# Editing a minibinder against a cyanobacterial putative restriction endonuclease domain

The starting design was a 65-residue minibinder aimed at a putative restriction endonuclease domain-containing protein from Cyanobacteriota.

Target sequence: MEFLSDTDTGEYSLRPTYPYGKLYFYEQILSVPIYVIFDPYEPTLEVRRLQESQYVLQEPTEEGRYWIPELELFLGVWYGTRLGLTINWLRWWDEAGNLLLWSAQQVEQERQRAEEERQRAEAAIAQTQAEQQRNESLAAKLRELGIDPDTLQ

Starting binder: DEVYELLFAVVDKNGKEKPFIVIRFESPNISPEEVKAEFKKLADGVNKKKPGYKFYEFDFVKEKR

The binder's second strand paired backbone to backbone with the target strand running from I34 to F38. Its helix lay against target L71, L73, L90 and W92, while its first strand reached target K22 and Y26. All structures and binding effects here, however plausible, were computed rather than measured.

Each step was compared with the parent, meaning the best design up to that point.

## Step 1: Y56R and F60V

With Y56R and F60V, predicted affinity held. Neither third-strand position had a steady target contact before or after, which probably explains the tolerance. The binder shifted and traded contacts elsewhere, and the parent stayed.

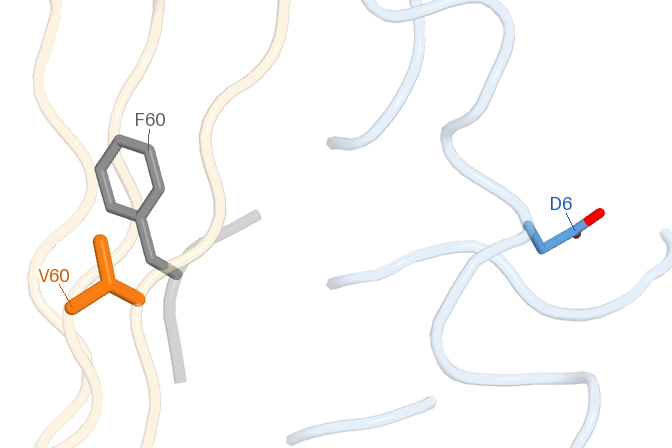
Binder F60V near target D6, with the old side chain gray, the new one orange and target residues blue. In every panel, a dashed line is a polar contact in that particular model; only those that persist from model to model count as bonds in the text.

## Step 2: F20L and G45Q

Once F20L and G45Q were made, binding was expected to be far better. On the second strand, leucine kept phenylalanine's packing against target P33, E70 and L71 and its backbone bond to I34, but gave up packing on I34 and I68.

In the helix, glycine had made no steady contact. Glutamine lay against target W92 and L100 and hydrogen-bonded to the L101 backbone. That is an attractive explanation, but neither edit was tested alone. Both were carried forward.

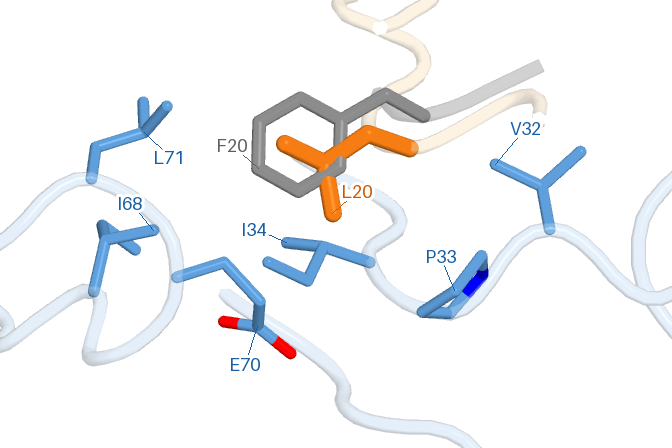
Binder F20L with target V32, P33, I34, I68, E70 and L71.

## Step 3: F25Q

F25Q was neutral for predicted binding. Glutamine rested against target F38 just as phenylalanine had, so this second-strand contact apparently did not need an aromatic ring. The parent was kept.

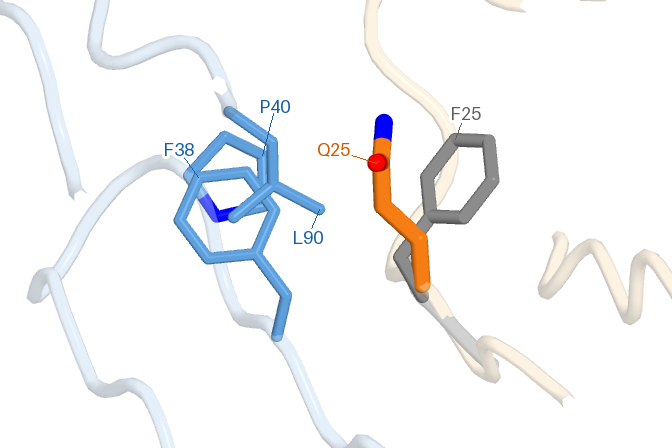
Binder F25Q with target F38, P40 and L90.

## Step 4: I23M and E34I

For I23M with E34I, modelled binding deteriorated relative to the parent. Methionine kept the second strand's contact with target V36 but exchanged L90 for W92. In the helix, binder position 34 moved from target L83 to W89. This step could not separate the edits, and both were dropped.

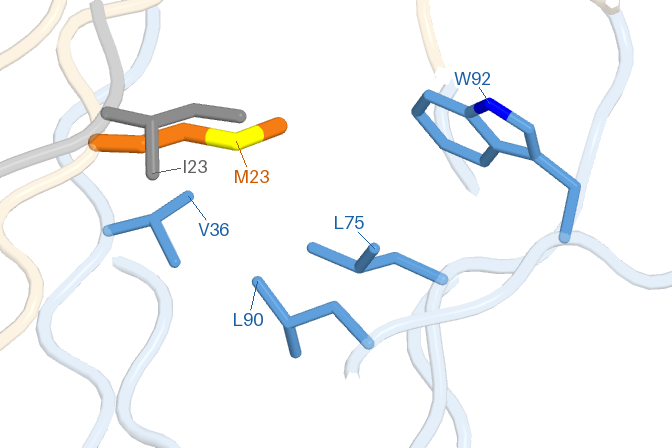
Binder I23M with target V36, L75, L90 and W92.

## Step 5: E5K and V22P

As a result of E5K and V22P, predicted affinity fell sharply. The complex could no longer be placed reliably, so only the old contacts are informative. Binder E5, on the first strand, had formed a salt bridge with target K22 and a hydrogen bond with Y26. Binder V22 had paired with the backbone of target I34 and V36.

Lysine would put like charges together, and proline lacks the backbone NH used in strand pairing. Either could have done the damage, and neither was kept.

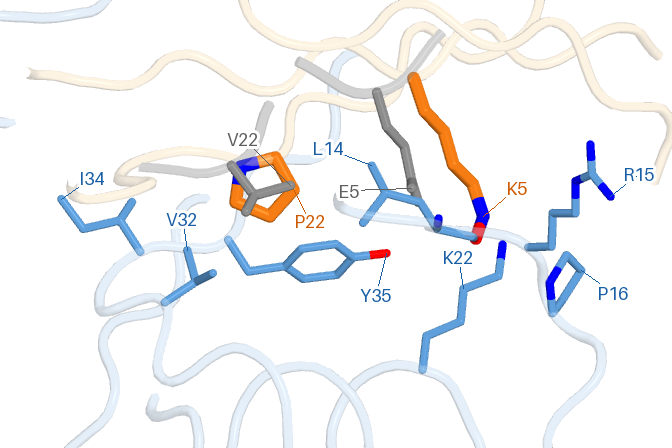
Binder V22P and E5K with target L14, R15, P16, K22, V32, I34 and Y35.

## Step 6: E26R and V61A

With E26R and V61A in place, binding was expected to be comparable. At the end of the second strand, arginine kept glutamate's contact with target Y41 and added a salt bridge to D39 and a backbone bond to F38. Binder position 61 had no steady contact either way. Losses elsewhere, including the bridge from binder E63 to target K22, may have offset the gains. The parent stayed.

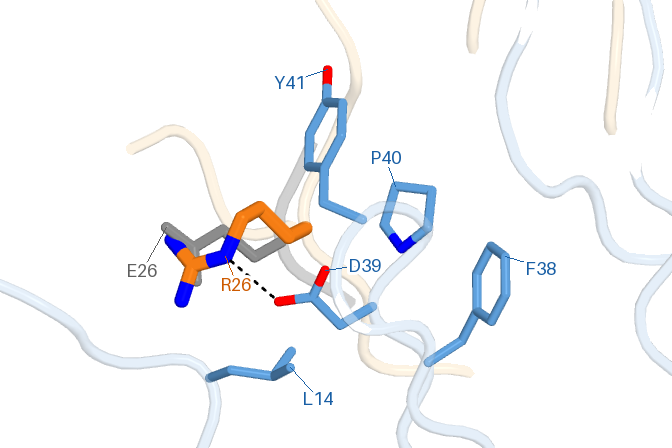
Binder E26R with target L14, F38, D39, P40 and Y41.

## Step 7: I23V and Q45E

I23V with Q45E was strongly unfavorable for predicted binding. The shorter valine still touched target V36 but no longer reached L90. Glutamate met target W102 but lost glutamine's contacts with W92, L100 and L101. Its side chain cannot donate a hydrogen bond to a backbone carbonyl, and its charge may suit this hydrophobic patch poorly. The blame could not be divided, and the pair was discarded.

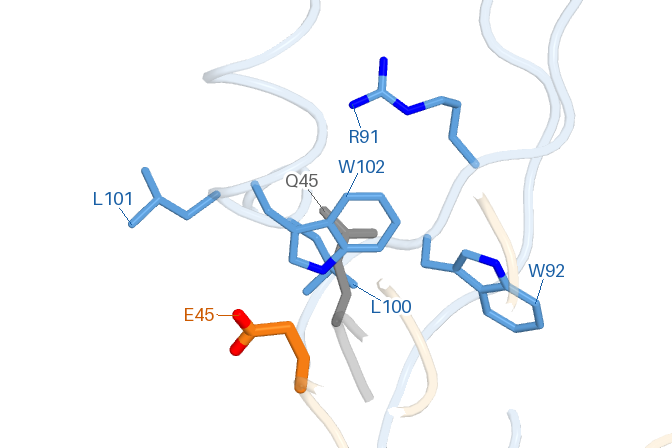
Binder Q45E with target R91, W92, L100, L101 and W102.

## Step 8: I23M

For I23M alone, modelled binding declined against the parent. Methionine touched target V36, L75 and W92, whereas isoleucine had touched V36 and L90. Reaching more neighbors did not help, perhaps because isoleucine's branched shape fits better and favors a strand. This edit could therefore account for the decline in step 4. Isoleucine stayed.

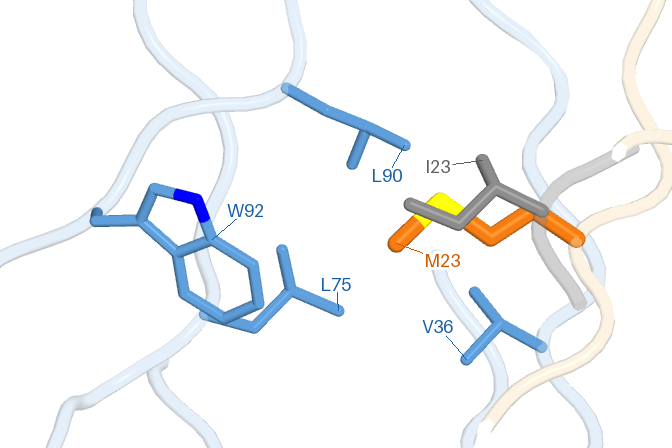
Binder I23M with target V36, L75, L90 and W92.

## Step 9: L20E

L20E caused a large drop in predicted affinity. The backbone bond to target I34 survived, but packing against P33, E70 and L71 disappeared, and the new carboxylate sat near target E70. Since both phenylalanine and leucine had packed here, the site appears to want a hydrophobic side chain. The parent was retained.

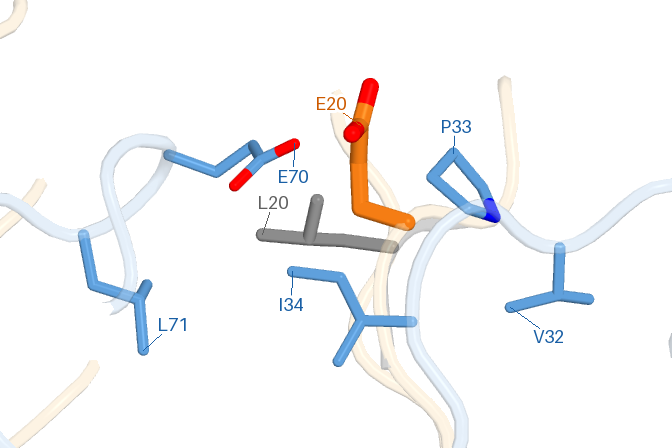
Binder L20E with target V32, P33, I34, E70 and L71.

## Step 10: R24V and E63D

After R24V and E63D, binding was expected to be far poorer. Valine preserved the second strand's backbone bonds to target V36 and F38 and added packing on Y35, so its contacts offer no explanation. In the binder's terminal loop, the shorter aspartate lost the salt bridge to target K22. That bridge had also vanished in step 6 without a net penalty, leaving the cause uncertain. Neither edit was kept.

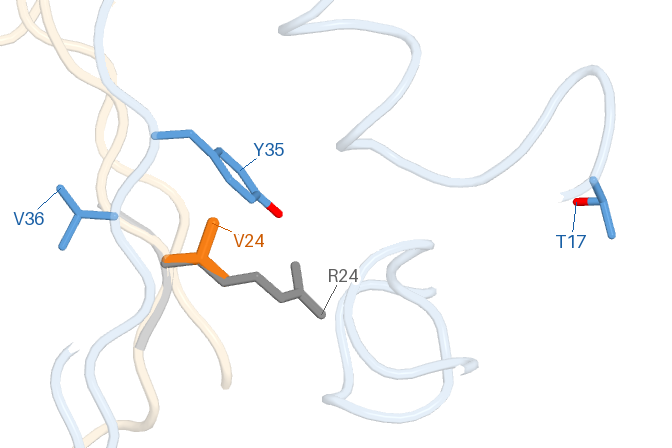
Binder R24V with target T17, Y35 and V36.

## Step 11: Y53K

Y53K was computed to be neutral for binding. In the loop after the helix, lysine reproduced tyrosine's hydrogen bond to the target E70 backbone and its packing on L71, then added a salt bridge to E72. The bridge brought no net benefit as contacts shifted elsewhere, and the parent stood.

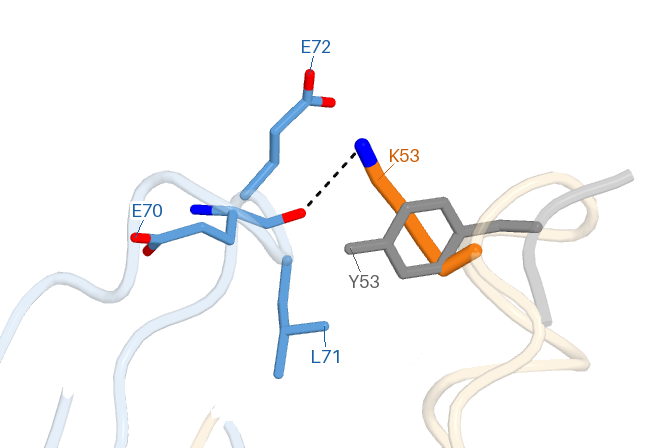
Binder Y53K with target E70, L71 and E72.

## Step 12: K50E

For K50E, predicted binding fell far below the parent's. Lysine, in the same loop, had laid its hydrocarbon stem on target L71 and paired its charge with E72. Glutamate made no steady contact, and binder F55 also came off L71. Repulsion from the acidic target E70 and E72 is a reasonable inference. Lysine was kept.

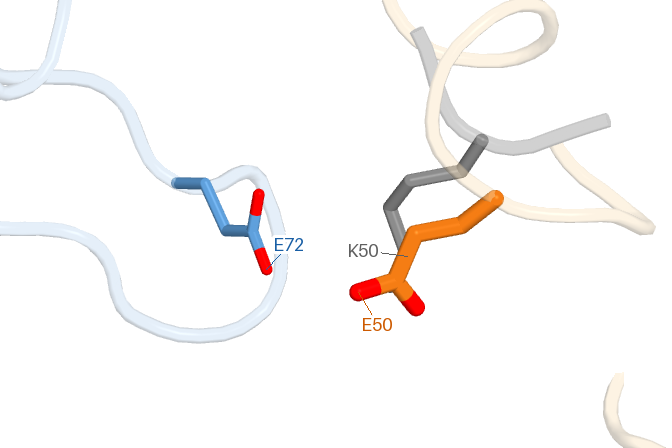
Binder K50E near target E72, with the old binder laid onto the new pose.

## Step 13: Y53V

With Y53V, predicted affinity was essentially unchanged. Valine gave up tyrosine's contacts with target E70 and L71 and made no steady replacements. Together with step 11, this suggests that binder position 53 contributed little. The parent stayed.

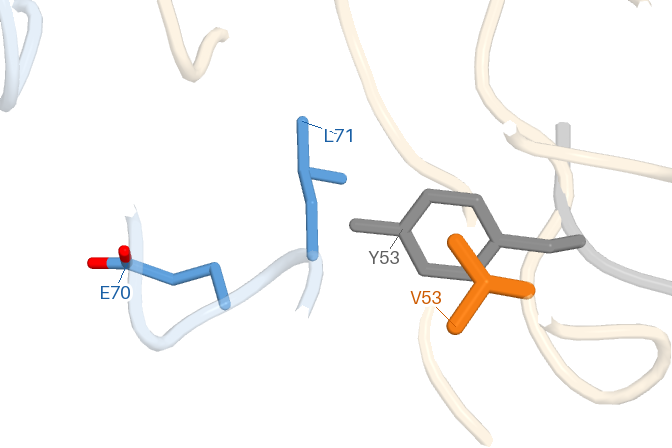
Binder Y53V with target E70 and L71.

## Step 14: E26H and F55Y

Making E26H and F55Y left expected binding far poorer. Histidine traded contact with target Y41 for packing on D39 and a backbone bond to F38. On the third strand, tyrosine lost phenylalanine's contact with target L71, possibly because its hydroxyl was awkward to accommodate. The tolerance of arginine at binder position 26 points toward F55Y, without proving it. Both were dropped.

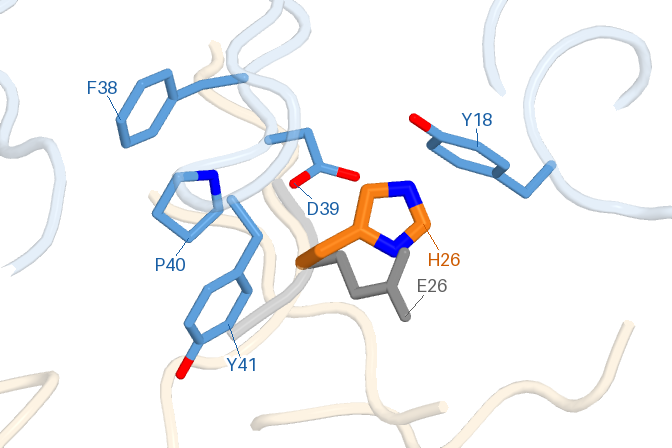
Binder E26H with target Y18, F38, D39, P40 and Y41.

## Step 15: D59M

D59M was favorable for predicted binding. In the parent, this third-strand aspartate had no steady target contact. Methionine packed against target Y26, an aromatic surface that plausibly suits a flexible, nonpolar side chain. Binder V3 also gained contact with target P16, and binder R24 with target T17. This design became the parent.

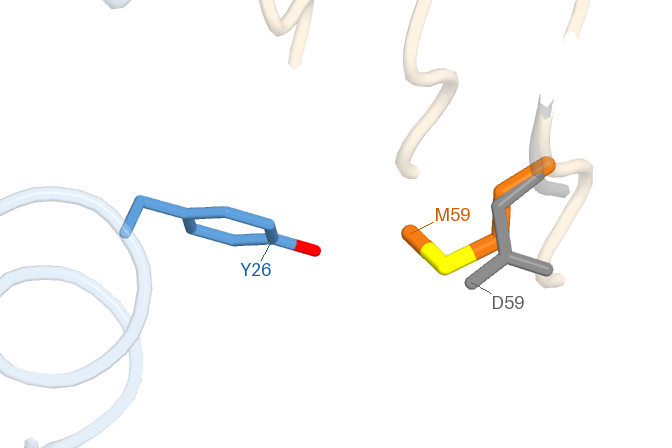
Binder D59M with target Y26.

## Step 16: Q45H and V46A

For Q45H with V46A, modelled binding weakened relative to the new parent. Glutamine had packed on target W92, L100 and W102 and bonded to the L100 and L101 backbone, whereas histidine met only L73. Next along the helix, valine had covered target L71 and W92, while alanine only grazed L71. Either loss could have mattered, and the pair was rejected.

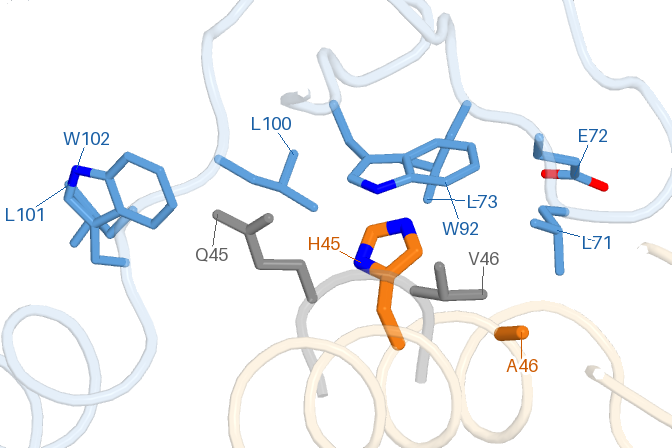
Binder Q45H and V46A with target L71, E72, L73, W92, L100, L101 and W102.

## Step 17: E26P and K41L

Following E26P and K41L, predicted affinity held steady. Proline lost the backbone bond to target F38 and contacts with P16 and Y41, but packed on D39 and P40 and removed a negative charge beside D39. In the helix, leucine kept contact with target W102 without lysine's like charge near R82. Gains and losses may have cancelled, and the parent remained.

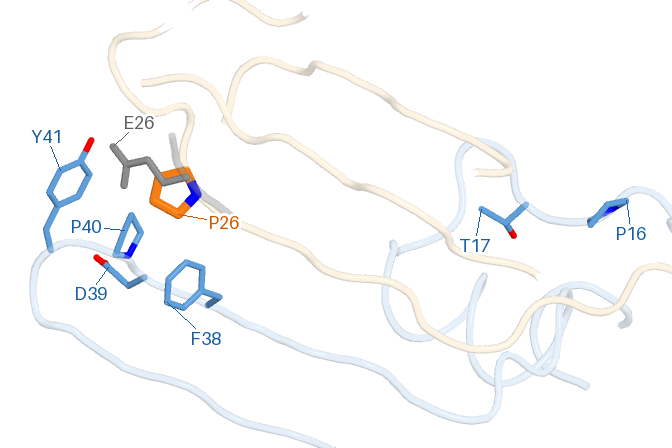
Binder E26P with target P16, T17, F38, D39, P40 and Y41.

## The best design

The best design came from step 15 and carried F20L, G45Q and D59M. It was predicted to bind far better than the start, with a confidently modelled interface.

Final binder: DEVYELLFAVVDKNGKEKPLIVIRFESPNISPEEVKAEFKKLADQVNKKKPGYKFYEFMFVKEKR

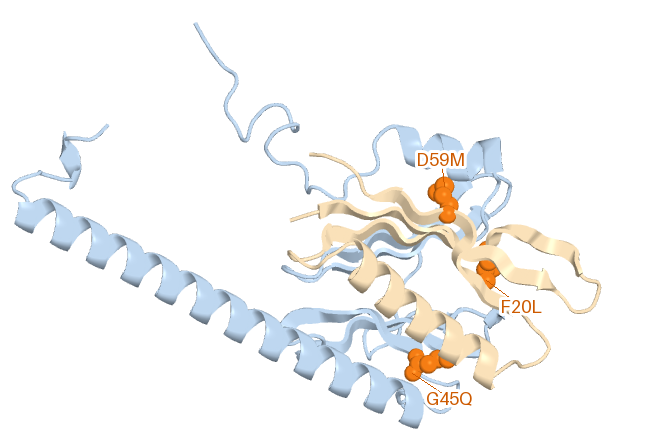
The final complex, with the target pale blue, the binder pale orange and side chains that differ from the start as orange spheres.

## What this target wants

The predictions favored a binder strand paired with target I34 to F38, with hydrophobic side chains at binder positions 20 to 23. Leucine at 20 and isoleucine at 23 served well, whereas glutamate at 20 and methionine at 23 each hurt. Proline at 22 is best avoided on chemical grounds, although it was never tested alone.

Around that strand, the models favored binder K50 against target L71 and E72, where charge reversal was very costly, and binder M59 against target Y26. They also supported binder Q45 at the target W92 and L100 to W102 patch, and binder V46 and F55 on target L71. The evidence for these three, and for keeping binder E5, R24 and E63, came only from paired edits.

Binder positions 25, 53, 56, 60 and 61 tolerated the substitutions tried, and 26 and 41 accepted some. New salt bridges did not reliably improve predicted binding. The models favored close nonpolar packing, preserved strand pairing and no added acidic side chains beside target E70 and E72.